# Nanobody substitutions against an ArsR family regulator

The target is an ArsR family transcriptional regulator from Candidatus Lokiarchaeota.

Target sequence: MAKLKKWNSIPVENEIISILVKNRGEMLTSDLLRQLSNKYQDFTRTDLDQALFKLEVRSFIFVVSIKKDVSKVEINPRGNFSHQIMAEIRKFTH

Starting nanobody (VHH), numbered sequentially along the chain: QVQLQESGGGLVQAGGSLRLSCAASGNVSSISYIGWYRQAPGKEREFVAAILNWGEIIYADSVKGRFTISRDNAKNTVYLQMNSLKPEDTAVYYCASNLHRYWGQGTQVTVSS

A model of the two together, with the target as the first chain:
């Protein structure tokens, strides 16, 4: 089995949610990729797509196309987040 | 560029089975996952099942235990085995990839009672 540096160290889905919360619940995929690539060695667009897909099918986020290869990722305020995360989400939602 | 093509749809009686195929071509190394979605008339498109690069498999609750997704890497093809079909499974089935960037044209599945 190949060694997965990012997977062994950090749960990327939780990192993505943290980034979104800090940015008032939304971010472009291009900006997410840039931040995660700067922080984690060998993080790729494929890794981002898989993590966002898993969050989307669990209804934690919405992914909305802006233009070719760039989407806006939005926190779903009705997602089943922890109490702590919900408190942060309420700061920028109605 | 990635091209996706579905096949295997058709008419089947309730309780029956169908196997759908999603054949990928083009720059297949760029595929991050293959997901199946379906859309019935007048309803929104809904997620059915997916298989990720590393082999992780995800099913929608409505199909767990009845549908099985698998992959043949030599053929760049993902399969959806649909068993115990119900009239509620009637829809156009699509395969898609890369956060909805690539879609197939769809294959009709009709389950008669």
């Amino acid at each position: 089995m190949a060694k997965l540096k990012k997977w062994n160290s950090i749960p990327v889905e939780n990192e993505i949610i943290s980034i979104l919360v800090k940015n008032r619940g939304e971010m472009l995929t291009s900006d997410l990729l840039r931040q995660l690539s700067n922080k984690y060695q060998d993080f790729t667009r494929t890794d981002l797509d898989q993590a966002l897909f898993k969050l989307e099918v669990r209804s934690f986020i919405f992914v909305v196309s802006i233009k070719k290869d760039v989407s806006k990722v939005e926190i779903n305020p009705r997602g089943n987040f922890s109490h702590q995360i919900m408190a942060e989400i309420r700061k920028f939602t109605h | 560029q990635v091209q996706l093509q579905e096949s295997g749809g058709g008419l089947v009686q309730a309780g029956g089975s169908l196997r759908l195929s999603c054949a990928a071509s083009g720059n297949v190394s760029s595929i991050s996952y293959i997901g199946w979605y379906r859309q019935a008339p007048g309803k929104e498109r809904e997620f059915v099942a997916a298989i990720l690069n590393w082999g992780e498999i995800i099913y929608a609750d409505s199909v767990k235990g009845r549908f099985t997704i698998s992959r043949d890497n030599a053929k760049n093809t993902v399969y959806l085995q649909m068993n115990s079909l119900k009239p509620e499974d009637t829809a156009v089935y699509y395969c898609a990839s890369n956060l909805h960037r690539y879609w197939g044209q769809g294959t009709q599945v009709t389950v008669s009672s």

Every structure and binding outcome here comes from a prediction, not a measurement.

## L52F

Versus the starting design, the L52F candidate is probably the weaker binder. In CDR2, binder L52 lies against target Q50, F53 and K54. Phenylalanine keeps F53 and K54 but gives up Q50, and the backbone hydrogen bond between binder N53 and target Q50 disappears. The larger ring may displace the loop, at a cost that new contacts elsewhere do not repay.

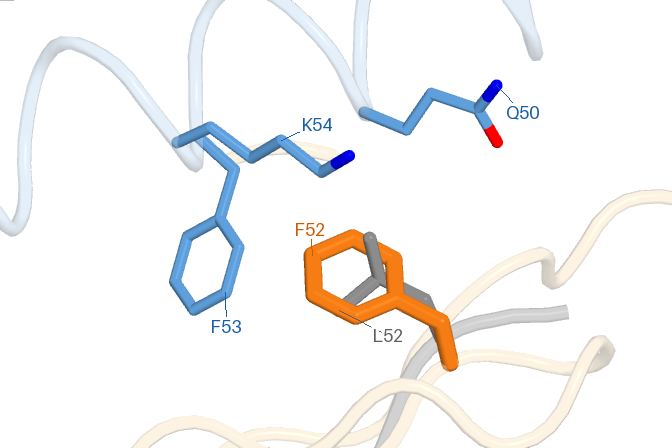
L52F beside target Q50, F53 and K54, with the old side chain gray, the new one orange and target residues blue. Here and below, any dashes link polar atoms that lie close in one sampled model; the text follows the consensus of the predictions, so the two can differ.

## R101H

R101H does essentially nothing to predicted binding and is not kept. The CDR3 arginine forms a salt bridge with target D69 but sits near the positive charge of target K68. Histidine instead hydrogen-bonds to target S65 and rests against K68. Losing both an attraction and a repulsion may be an even trade.

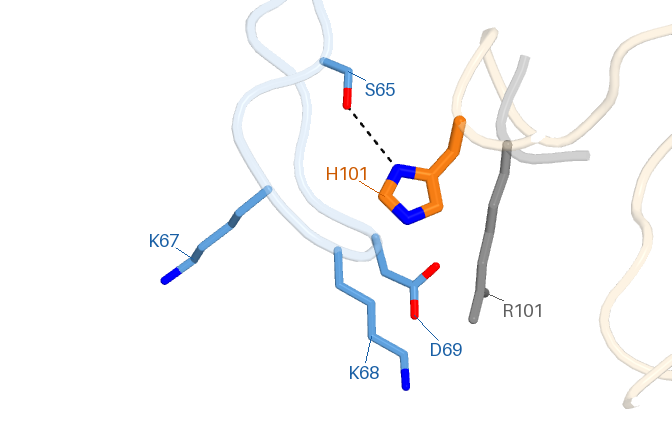
R101H with target S65, K67, K68 and D69.

## S30D

The S30D candidate shows about the same modelled binding, and the working design keeps serine. Either residue at this CDR1 position only grazes target T46, so the added charge appears to have no partner.

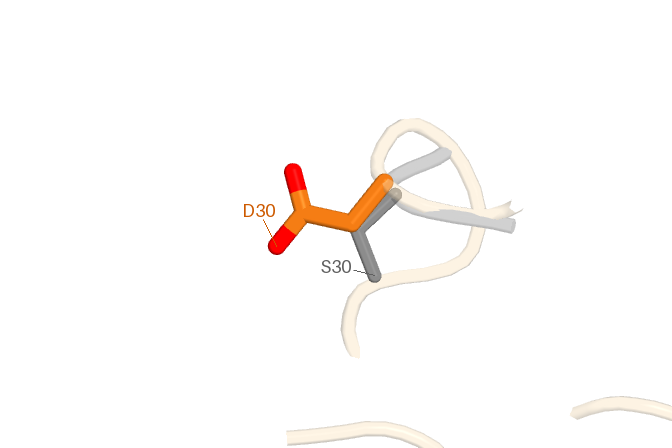
S30D, with no target residue near enough to draw.

## Y33W

The Y33W candidate is expected to bind far more weakly than the working design. Y33 in CDR1 sits against target F53, whereas tryptophan leaves the nanobody without a reliable placement. Being aromatic is apparently not enough, and the larger indole may not fit.

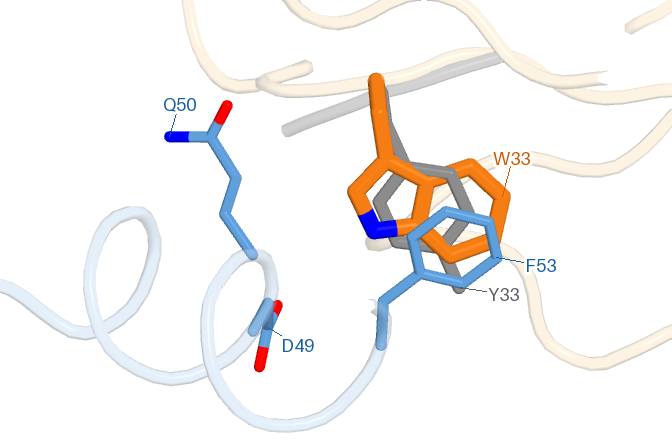
Y33W laid onto the earlier design's pose, with target D49, Q50 and F53.

## I34M

With I34M, computed binding comes out weaker than for the working design. Neither residue at this CDR1 position touches the target consistently, so the contacts do not explain the loss.

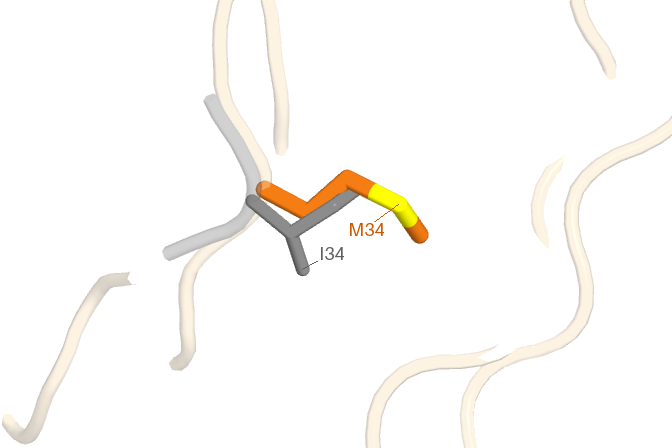
I34M, with no target residue within drawing range.

## H100R

H100R is predicted to be detrimental to binding. H100 in CDR3 both hydrogen-bonds to target E56 and lies against it, while arginine replaces these contacts with a salt bridge. The close fit of the compact ring seems to be worth more than a charge pair on a long, flexible side chain.

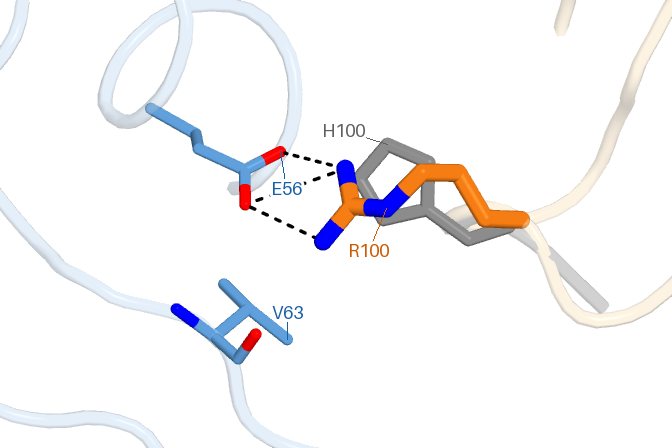
H100R with target E56 and V63.

## W54S

Versus the working design, the W54S candidate is predicted to be the stronger binder, and the substitution is carried forward. The CDR2 tryptophan only brushes target D47 and Q50. Serine makes just as marginal a contact with Q50, but binder S32 now settles against that residue. Removing a bulky, little-used ring may let the neighbouring loop sit closer.

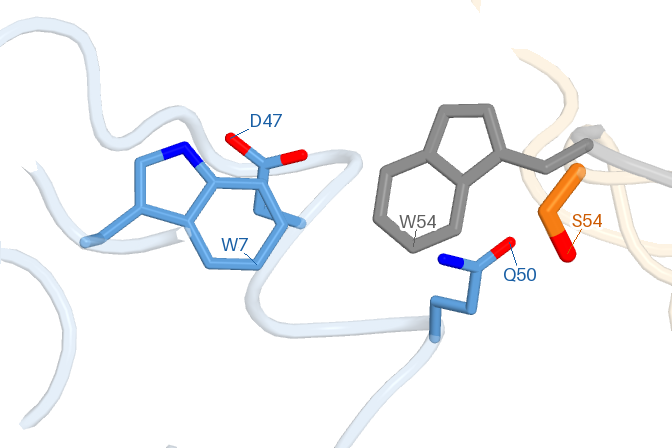
W54S with target W7, D47 and Q50.

## L52A

L52A sharply reduces predicted binding relative to the working design, which now carries S54. Leucine spans target Q50, F53 and K54, and with alanine no dependable binding arrangement emerges. A methyl group is probably too short to cover this stretch of helix.

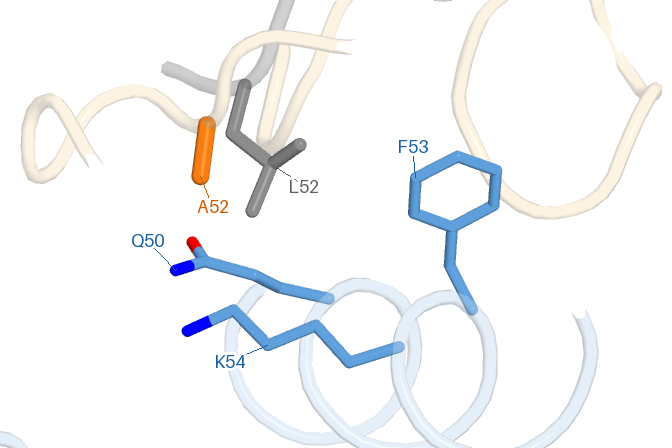
L52A with target Q50, F53 and K54.

## L52D

The L52D candidate shows far poorer modelled binding. Aspartate hydrogen-bonds to target Q50 and forms a salt bridge with target K54, but lacks leucine's contact with target F53. The polar bonds probably cannot repay the lost nonpolar packing and the cost of stripping water from a carboxylate. Together with L52F and L52A, this suggests that the position suits a medium-sized hydrophobic residue.

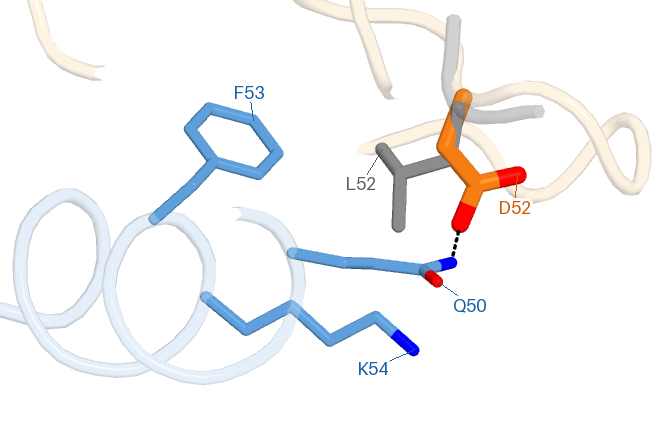
L52D with target Q50, F53 and K54.

## L99Y

The L99Y candidate is expected to bind much more weakly than the working design. Binder L99 in CDR3 nestles among target D49, L52, F53 and V63. With tyrosine, the complex cannot be modelled with confidence. This largely nonpolar patch may have no room for a long, rigid ring with a polar tip.

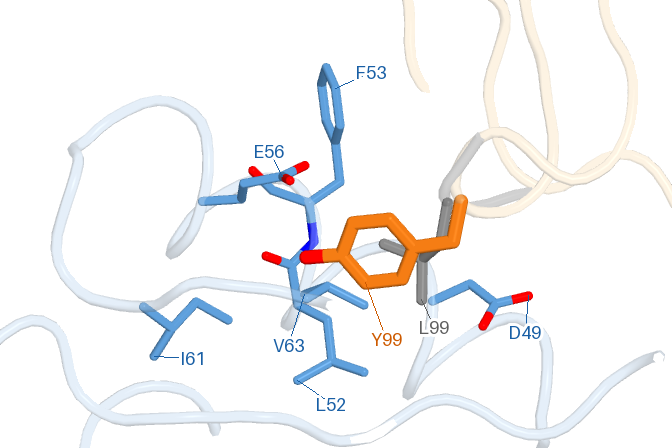
L99Y with target D49, L52, F53, E56, I61 and V63.

## L99K

With L99K, predicted binding comes out far weaker. Lysine leaves all of leucine's partners and lies against target E56. Binder H100 loses its hydrogen bond to that glutamate, and binder S32 loses its packing against target T46 and Q50. A charge seems to suit the leucine's patch no better than extra bulk does.

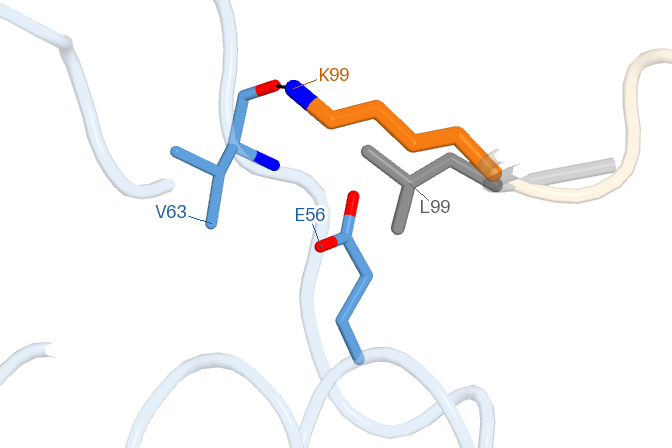
L99K with target E56 and V63, the old binder laid onto the new pose.

## S54H

S54H is predicted to be neutral for binding, so serine stays. Histidine likewise only skims target Q50, while packing is lost between binder S32 and Q50 and between binder R101 and target K68. The earlier gain from W54S therefore probably owes more to removing tryptophan than to serine itself or to the added S32 contact.

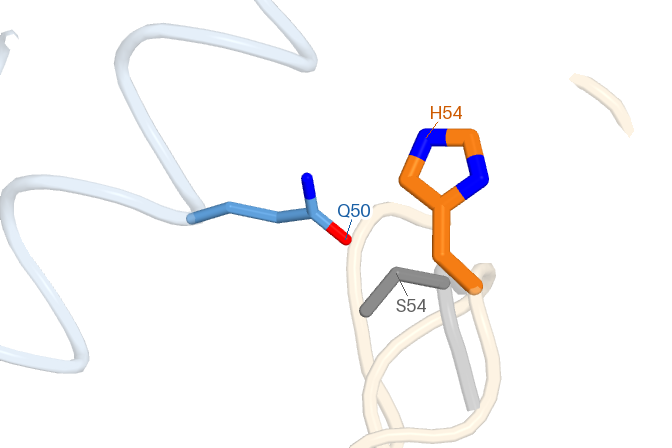
S54H with target Q50.

## Y33M

Versus the working design, Y33M gives a much weaker predicted binder. Methionine keeps contact with target F53 and also reaches target D49 and Q50, while binder H100 stops packing against target E56. Touching more residues does not help here, perhaps because a flexible chain cannot reproduce the fit of tyrosine's ring against F53.

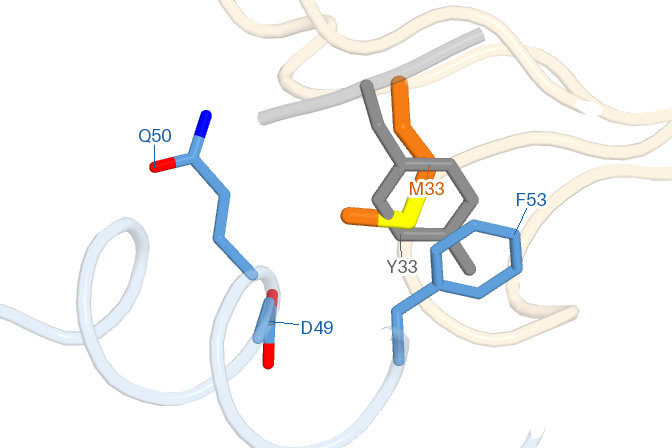
Y33M with target D49, Q50 and F53.

## A50L

A50L greatly reduces computed binding. The small CDR2 alanine already touches target F53, and the leucine candidate has no convincing bound position. The longer side chain likely takes up space that F53 needs.

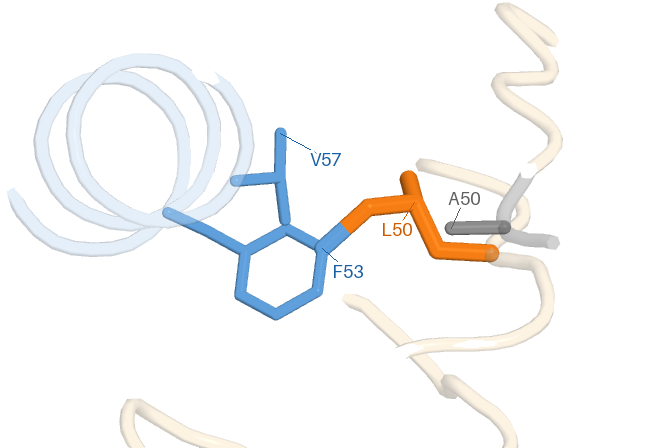
A50L with target F53 and V57.

## Y33R

The Y33R candidate shows far poorer predicted binding. A flexible, charged side chain replaces the ring that meets target F53, and the nanobody's placement becomes uncertain. Since tryptophan and methionine also fare badly, both the size and the flat shape of tyrosine seem to matter.

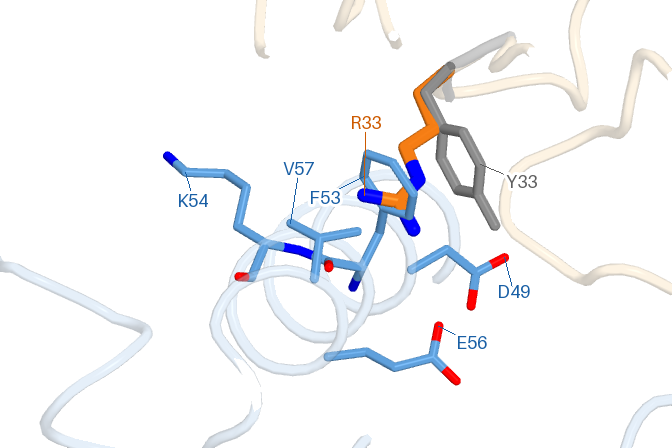
Y33R laid onto the earlier design's pose, with target D49, F53, K54, E56 and V57.

## S32H

The S32H candidate is expected to bind more weakly than the working design. S32 in CDR1 rests against target T46 and Q50. Histidine contacts target R45, T46 and D49, hydrogen-bonds to the latter two, and makes a backbone hydrogen bond with Q50. Elsewhere, binder I58 gains contact with target K54, and binder R101 stops packing against target D69. The richer network does not explain the decline, though accommodating the ring may disturb the fit of CDR3.

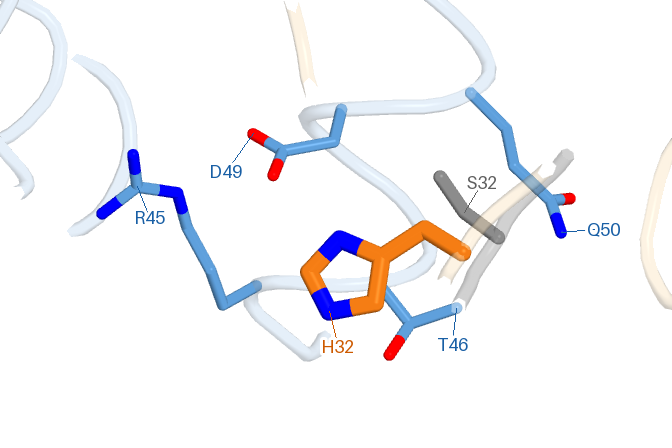
S32H with target R45, T46, D49 and Q50.

## N98G

With N98G, modelled binding comes out stronger, and the substitution joins the working design. Both residues at this CDR3 position hardly reach target D49, and the changes lie elsewhere. Binder R101 gains a salt bridge with D49 and leaves target K68, though it comes near the like charge of target R45. Binder S32 gains a backbone hydrogen bond with target Q50, while binder L52 loses contact with target F53. Glycine's backbone freedom may let the loop adopt a better-fitting shape.

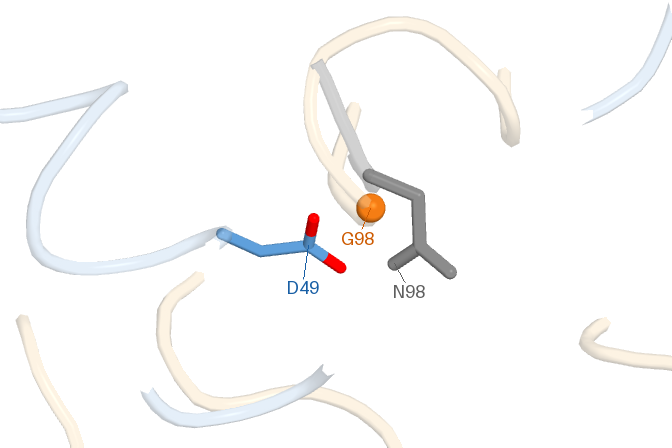
N98G with target D49.

## I31F

Applied to this working design, I31F is predicted to be detrimental to binding and is dropped. Isoleucine and phenylalanine both make only glancing contact with target T46 from CDR1, so the contacts offer no explanation.

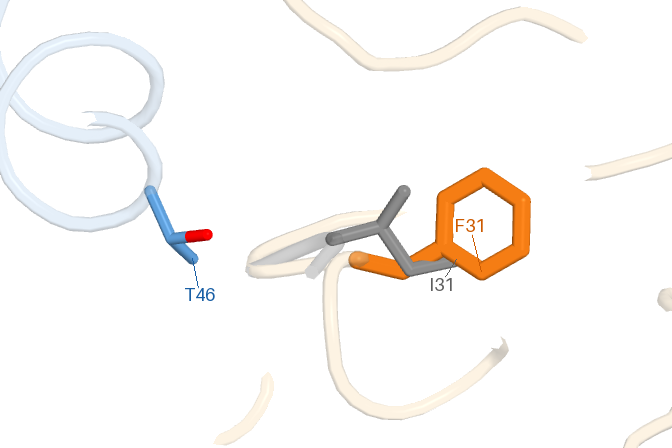
I31F with target T46.

## The design with W54S and N98G

The best design overall carries W54S and N98G. It is predicted to bind far better than the starting nanobody, with moderate confidence in the modelled interface.

Final sequence: QVQLQESGGGLVQAGGSLRLSCAASGNVSSISYIGWYRQAPGKEREFVAAILNSGEIIYADSVKGRFTISRDNAKNTVYLQMNSLKPEDTAVYYCASGLHRYWGQGTQVTVSS

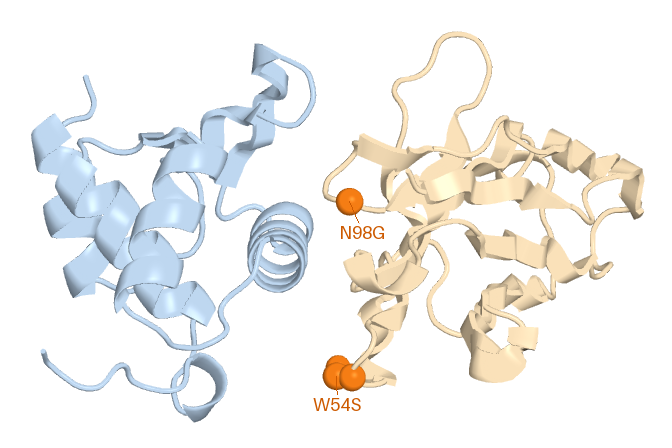
The whole final complex, with the target pale blue, the binder pale orange and the W54S and N98G positions as orange spheres.

## What the target wants from a binder

The predictions favor a closely fitted, mostly nonpolar surface around target F53 and its helix. On the binder, that means tyrosine at 33, a small residue at 50, and medium-sized hydrophobic residues such as leucine at 52 and 99. Binder F47 and I58, neither of them varied, extend this surface to target V57.

Polar contacts surround that core. Binder S32 meets target T46 and Q50, and binder H100 meets target E56, and each is preferred to the larger replacement tried. Binder E56 pairs with target K54, and binder R101 with target D49 and D69, although histidine at 101 does about as well in the starting design.

The predicted gains come from positions that scarcely touch the target: serine or histidine in place of tryptophan at 54, and glycine at 98. The predictions argue against adding bulk at 33, 50, 52 or 99, placing a charge at 33, 52 or 99, or shrinking 52 to alanine. New hydrogen bonds and salt bridges do not appear to make up for a disturbed core.